A lone tyrosine, set on a strand beside a helix and its flanking loops, is the only aromatic residue in this site on ribose-5-phosphate isomerase from the Parcubacteria group. The starting design is an 89-residue minibinder that meets it mainly with its first two helices. All structures and effects described here are model predictions, untested by experiment.

Target: MEKIIYLGADHNGWQLKNELQLWLRDEGYKVVDLGPKEFDKSDDYPDYGFKVATAVATNPTNGLGILLCGSGAGMAVAAGKVAGVRAALMHDPKVARSARQDDDINVLALGAGFVDLATAKEVIKAWLETDYLGEARHVRRLDKIRNYEQSHSQ

Starting binder: QSKSGRERKRERDQRQYRKFLKADVAQLRGLLDNPGADPDLTEVLFVVLDANLDAARKVGVQSADAEAAIARYRRQHPASYEAIERSRQ

Structure prediction before any mutation:
Amino acid sequence: MEKIIYLGADHNGWQLKNELQLWLRDEGYKVVDLGPKEFDKSDDYPDYGFKVATAVATNPTNGLGILLCGSGAGMAVAAGKVAGVRAALMHDPKVARSARQDDDINVLALGAGFVDLATAKEVIKAWLETDYLGEARHVRRLDKIRNYEQSHSQ
Amino acid sequence: QSKSGRERKRERDQRQYRKFLKADVAQLRGLLDNPGADPDLTEVLFVVLDANLDAARKVGVQSADAEAAIARYRRQHPASYEAIERSRQ
Repeated sequence: MEKIIYLGADHNGWQLKNELQLWLRDEGYKVVDLGPKEFDKSDDYPDYGFKVATAVATNPTNGLGILLCGSGAGMAVAAGKVAGVRAALMHDPKVARSARQDDDINVLALGAGFVDLATAKEVIKAWLETDYLGEARHVRRLDKIRNYEQSHSQ
Repeated sequence: QSKSGRERKRERDQRQYRKFLKADVAQLRGLLDNPGADPDLTEVLFVVLDANLDAARKVGVQSADAEAAIARYRRQHPASYEAIERSRQ
């Protein structure tokens, strides 16, 4: 059914976010840009990481997130702190397919310093077009993560 | 008239999607009754709710109280309304 793609970036990822937004809309996806609207060289990636993670966590049915910063690592860390979010830094389409299929990754982090637009499109396409399989062993592993989140939530 | 197996599966998948989407809208609406102190994250919840109401309408899912909550937010926060309108493009 219809997926909703929530986007966020810091100053390092701002231009790539805007280019990807246009491409995703041309591909027919519903895109929600959670910012920043304007370039701000002083911004901090967690502010946008938490916005996108919150959107995905409260929209589990069809919400997916894409987060961009310099390396992508910080965005994966920040988003991953939000319960219900499974965030990963992925620059290889094969990794993105596997992560979606087996681990139900719902937030993709990209490093604008390490991927160009063409590679980012390949990774995102592989990720978006792959369904989570829901095999018993993968469900069991994700349940352990969910249980940990619920037991240690504050 | 009997339906093919593919048609029955499609209908089950659509019913499940509508069920889960209803649950998402209800959860979002409930969170807005007691939002946290951070106005930026509260704005995110309204943006997400509006995007999900748009998706819900396309598949015949209605929520009058969520529509009213969005309308009230727009009146109270005109600048945030632009962000919500962009989510509909």

## Candidate 1: F20D

Binder F20, on helix 1, rests against the target's loop residue T61 and hydrogen-bonds to it through the backbone. With F20D, the binder is predicted to end up binding better, and the edit is carried forward.

Aspartate keeps both contacts. Binder Y17 gains packing against target N62, while binder N52 loses its hydrogen bond to target Y6. A small polar group may suit this polar loop better than a phenyl ring, though the contacts alone do not settle it.

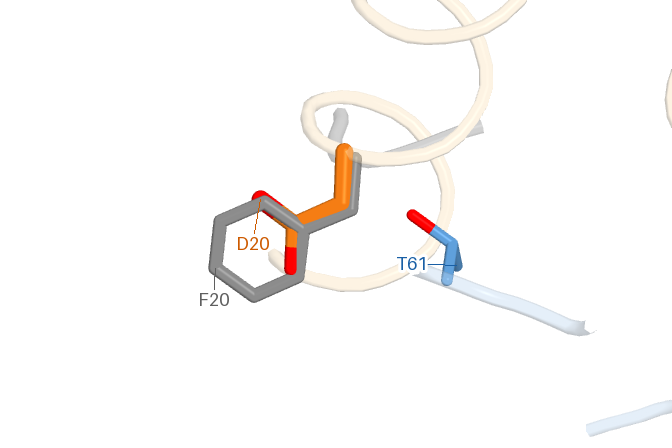
F20D beside target T61, with the old side chain gray, the new one orange and target residues blue. In every panel, a dashed line is a polar contact in that particular model; only those that persist from model to model count as bonds in the text.

## Candidate 2: Y17N

Binder Y17, a turn earlier, touches target M1, T61 and N62 and hydrogen-bonds to N62. For Y17N, the computed result is a loss relative to the running best.

Asparagine retains only M1, and binder D20 loses its backbone bond to T61. The ring's breadth probably lets it bridge the target's N-terminus and this loop.

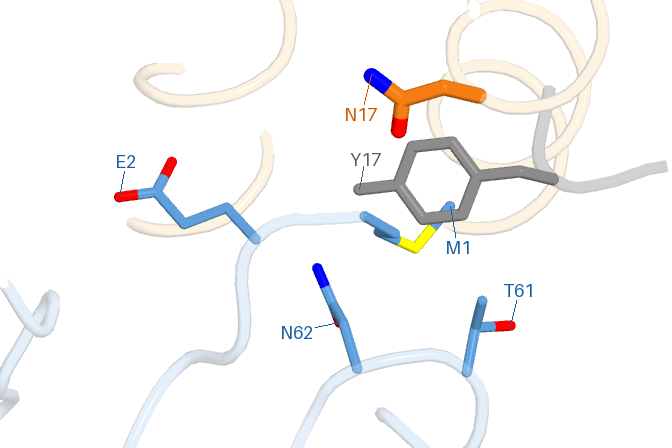
Y17N with target M1, E2, T61 and N62.

## Candidate 3: L28R

Binder L28, further along helix 1, lies against T58 on the target helix. Placed in the running best, L28R shifts predicted binding sharply for the worse.

No reliable pose emerges. Leucine likely covers the threonine's methyl group in a way that a long, charged side chain cannot.

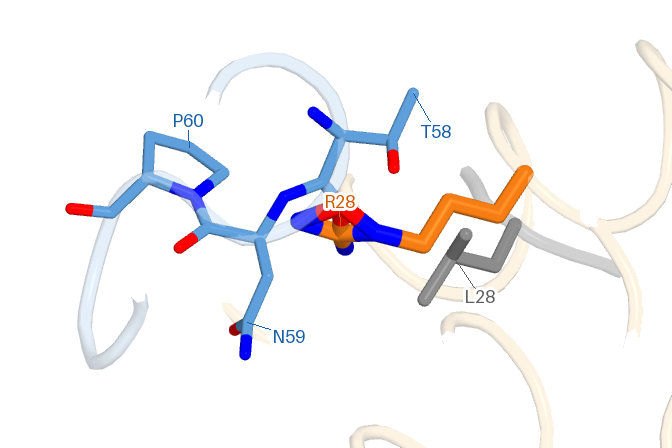
L28R with target T58, N59 and P60.

## Candidate 4: E82A

Binder E82, on helix 4, makes no lasting contact with the target. As for E82A, the binder is expected to bind about as well as before, so the edit is left behind.

Alanine makes no lasting contact either, as fits a position outside the interface.

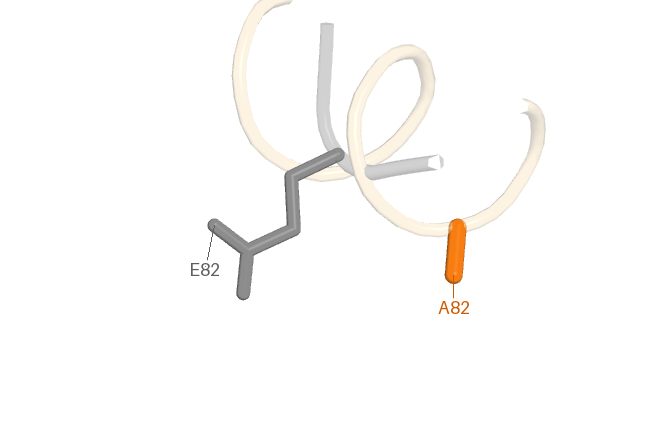
E82A, with the old binder overlaid on the new pose and no target residue close enough to draw.

## Candidate 5: Q1M

Binder Q1, in the terminal loop, also has no steady partner. Modelled binding for Q1M is on a par with the running best, which stands.

The methionine finds no partner, yet the pose shifts: binder D13 and Q16 pick up target M1, while binder Y17 lets go of T61 and N62. These exchanges appear to cancel out.

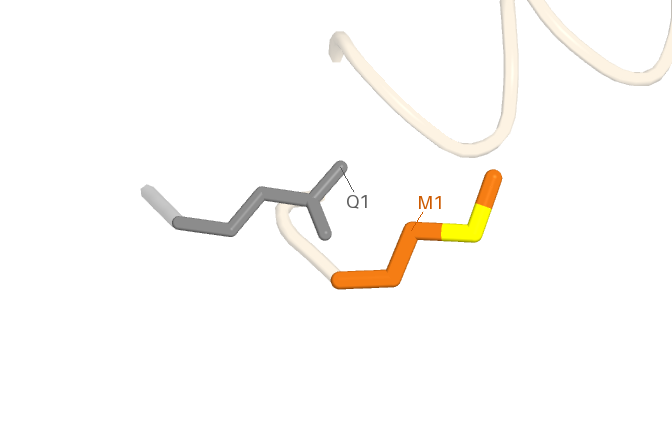
Q1M, with the old binder overlaid on the new pose and no target residue in range.

## Candidate 6: R86A

Binder R86, on helix 4, only grazes target K37. R86A leaves predicted binding where it was and is not adopted.

Alanine is just as marginal a contact. Separating like charges sounds useful, but this pair is probably too peripheral to matter.

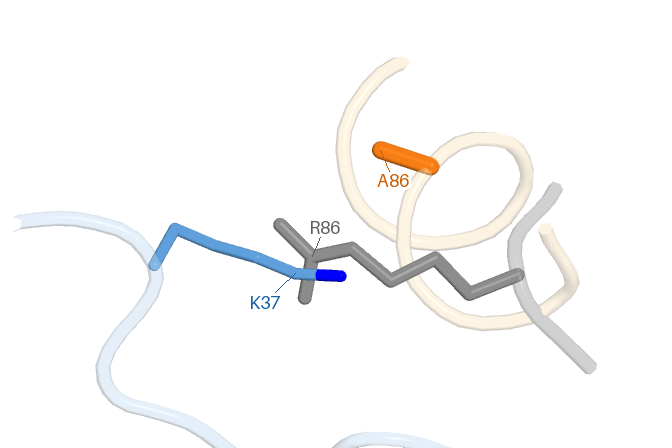
R86A near target K37, with the old binder overlaid on the new pose.

## Candidate 7: D24Y

Binder D24, on helix 1, touches target P60 and hydrogen-bonds to both the backbone and side chain of T61. With D24Y, the binder is predicted to bind better, and F20D/D24Y becomes the running best.

Tyrosine gives up those contacts to lie against target T58 and N59, hydrogen-bonding to the latter. The pose shifts, with the same exchanges at binder D13, Q16 and Y17 as in Q1M. Since those brought no net benefit there, the gain likely comes from the tyrosine itself covering the end of the target helix.

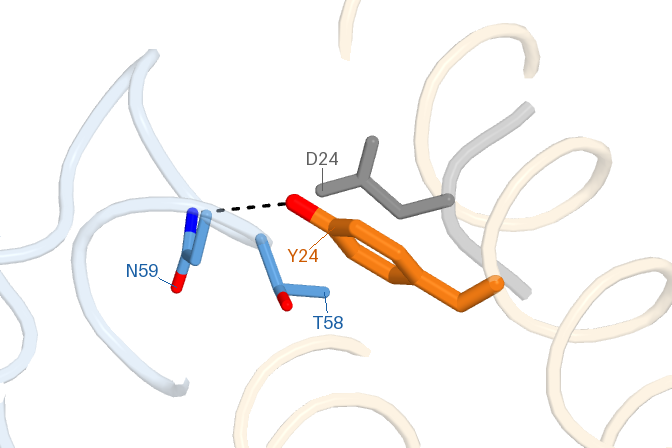
D24Y with target T58 and N59, the old binder overlaid on the new pose.

## Candidate 8: A23R

Next door, binder A23 has no consistent target contact. For A23R, the computed result is parity with the running best, and alanine stays.

Arginine reaches the backbone of target T58 with a hydrogen bond. At the rim, that bond may only repay the cost of displacing water and ordering a flexible side chain.

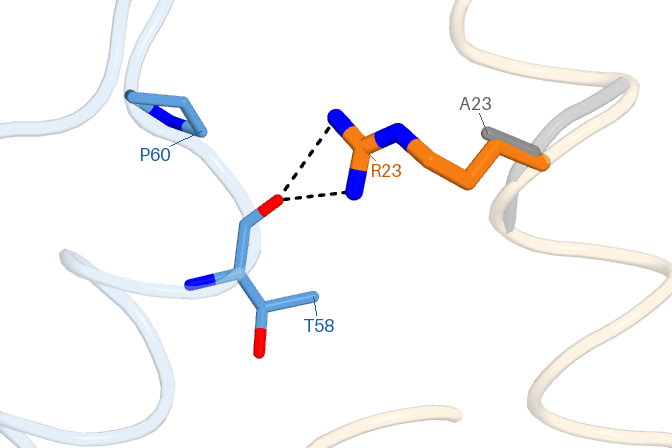
A23R with target T58 and P60.

## Candidate 9: E43R

Binder E43, on helix 2, forms a salt bridge with K51 on the target helix. Introducing E43R is predicted to weaken binding severely.

The model cannot place the binder with confidence. The edit removes the bridge and sets a positive charge opposite the lysine, either of which could be costly.

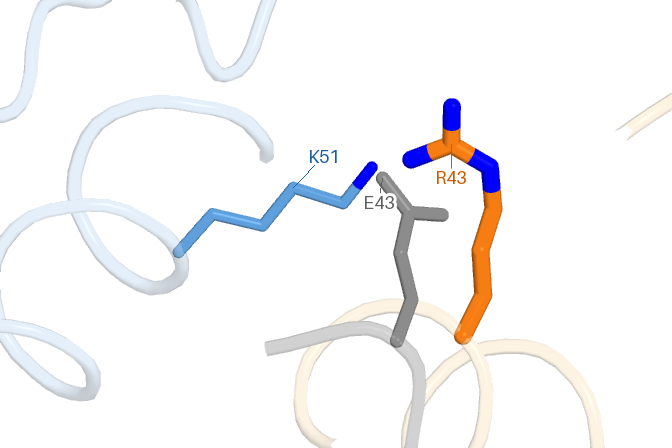
E43R near target K51, with the variant overlaid on the earlier pose.

## Candidate 10: A51L

Binder A51, on helix 2, sits against the target's strand residue I4. As for A51L, the binder ends up binding far worse in the prediction.

Leucine contacts target V32 instead. Although the surface is hydrophobic, there is probably room for little more than a methyl group where the helix meets I4.

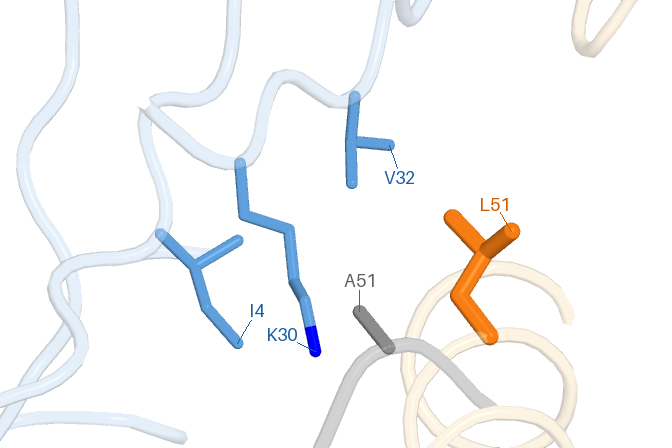
A51L with target I4, K30 and V32.

## Candidate 11: E43L

This edit puts a neutral side chain in place of the binder glutamate paired with target K51. The modelled result for E43L is a large loss relative to the running best.

Again there is no dependable pose. Leucine brings no charge repulsion, so the loss of the carboxylate is the simplest explanation for both substitutions.

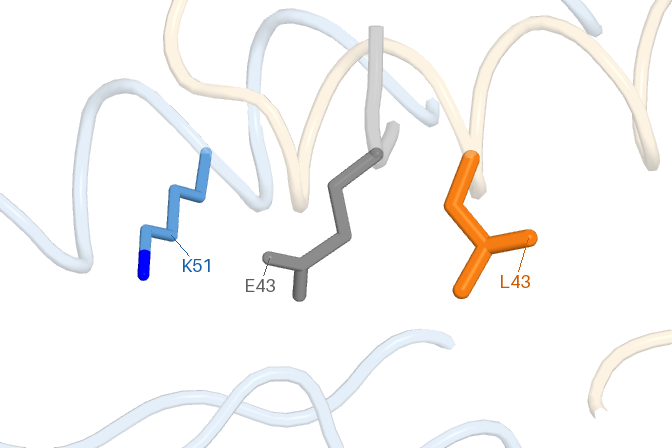
E43L beside target K51.

## Candidate 12: Y17M

In the running best, binder Y17 now packs against target M1 and hydrogen-bonds to the backbone of E2. Y17M shifts computed binding strongly in the unfavorable direction.

The complex has no well-defined pose. Neither polar asparagine nor hydrophobic methionine stands in for tyrosine, suggesting a need for its rigid ring, its hydroxyl or both.

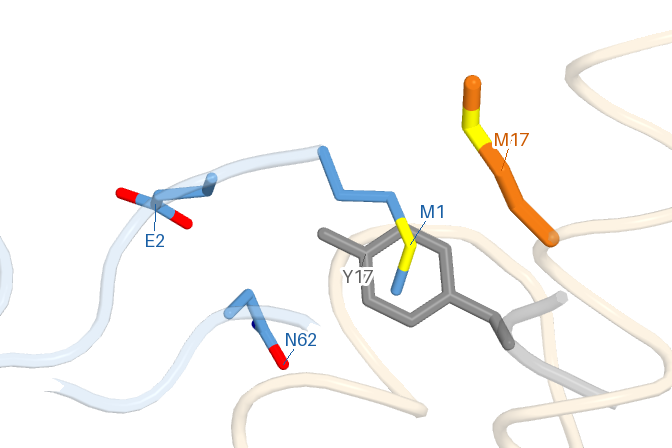
Y17M near target M1, E2 and N62, with the variant overlaid on the earlier pose.

## Candidate 13: D54L

Binder D54, on helix 2, lies against target K30 and forms a salt bridge with it. With D54L, the binder is expected to bind much worse.

No convincing placement is found. As at binder position 43, leucine cannot answer a lysine's charge, and these ion pairs plausibly hold helix 2 in register.

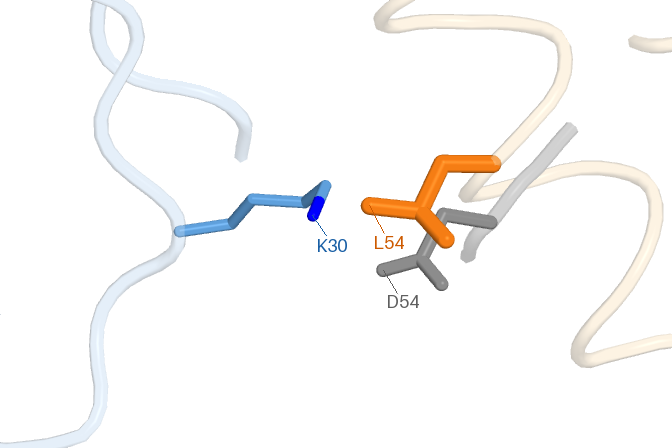
D54L near target K30, with the variant overlaid on the earlier pose.

## Candidate 14: A51D

Here a charged group replaces the binder methyl that touches target I4. Predicted binding for A51D falls far below the running best.

The binder adopts a different pose. Its aspartate hydrogen-bonds to the backbone of target H91 and D92 and touches H91 and V95, close to the like charge of D92. Together with A51L, this suggests that the original spot accepts neither extra bulk nor buried charge.

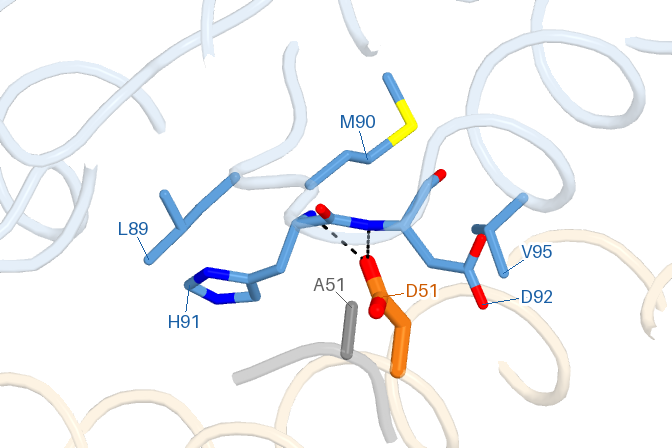
A51D with target L89, M90, H91, D92 and V95, the old binder overlaid on the new pose.

## Candidate 15: D13E

Binder D13, on helix 1, touches target M1 and hydrogen-bonds to its backbone. D13E leaves modelled binding essentially unchanged and is not kept.

Glutamate makes the same contacts, presumably because a chain terminus can accommodate an extra methylene.

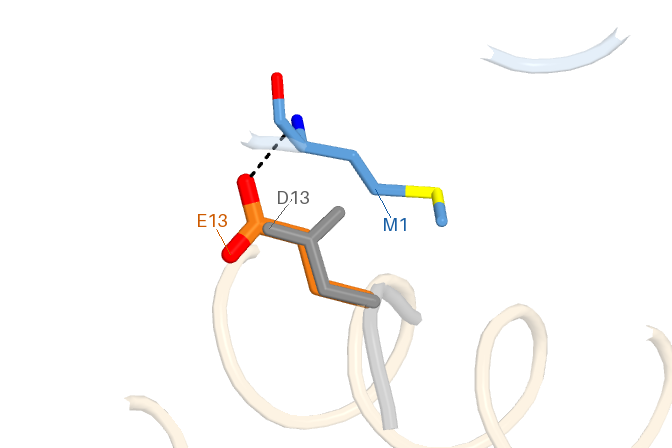
D13E beside target M1.

## Candidate 16: V48W

Binder V48, in the middle of helix 2, nestles among target Y6, A55, T58 and N59. As for V48W, the binder is predicted to end up binding far worse.

No trustworthy pose remains. An indole is probably too large for this enclosed space and forces the surfaces apart.

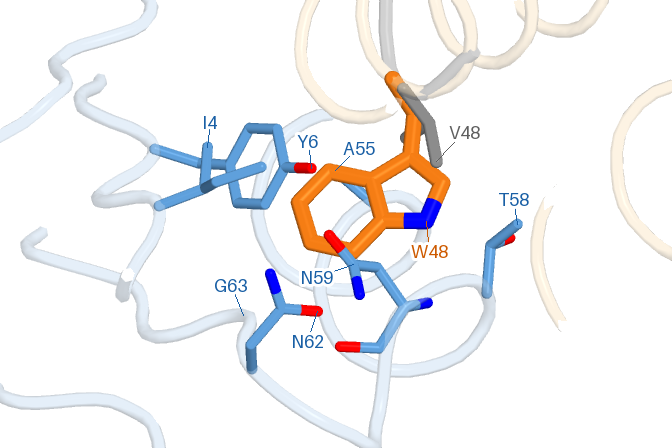
V48W amid target I4, Y6, A55, T58, N59, N62 and G63, with the variant overlaid on the earlier pose.

## Candidate 17: V47T

The neighboring binder residue, V47, touches target V32. For V47T, the computed result is level with the running best, so valine remains.

Threonine rests against target L34 instead. Its similar branched shape seems sufficient, even with a hydroxyl replacing a methyl.

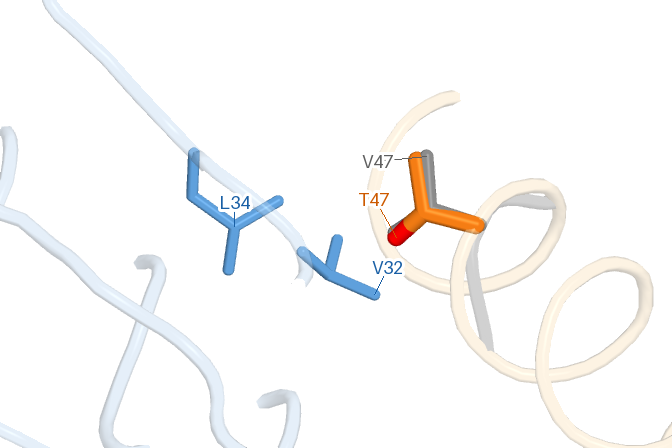
V47T with target V32 and L34.

## What this target wants

The overall best is F20D/D24Y, with a confidently modelled interface and predicted binding far better than the start.

Final binder: QSKSGRERKRERDQRQYRKDLKAYVAQLRGLLDNPGADPDLTEVLFVVLDANLDAARKVGVQSADAEAAIARYRRQHPASYEAIERSRQ

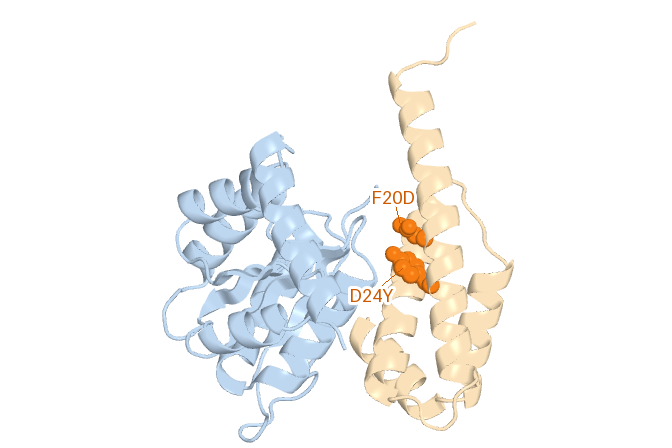
The final complex, with the target pale blue, the binder pale orange and the side chains changed from the start as orange spheres.

The predictions favor a close-fitting helix 2 with small nonpolar side chains at its center: binder A51 against target I4, and binder V48 among target Y6, A55, T58 and N59. On either side they favor acids, with binder E43 meeting target K51 and binder D54 meeting target K30.

On helix 1, they favor tyrosine at position 17 for the target's N-terminus, aspartate over phenylalanine at 20 beside target T61, tyrosine at 24 over target T58 and N59, and leucine over arginine at 28. Binder positions 1, 13, 23, 47, 82 and 86 tolerate the substitutions tried without a predicted gain. The changes to avoid are added bulk at binder 48 or 51, charge at 28 or 51, loss of the tyrosine at 17, and removal of the acid at 43 or 54.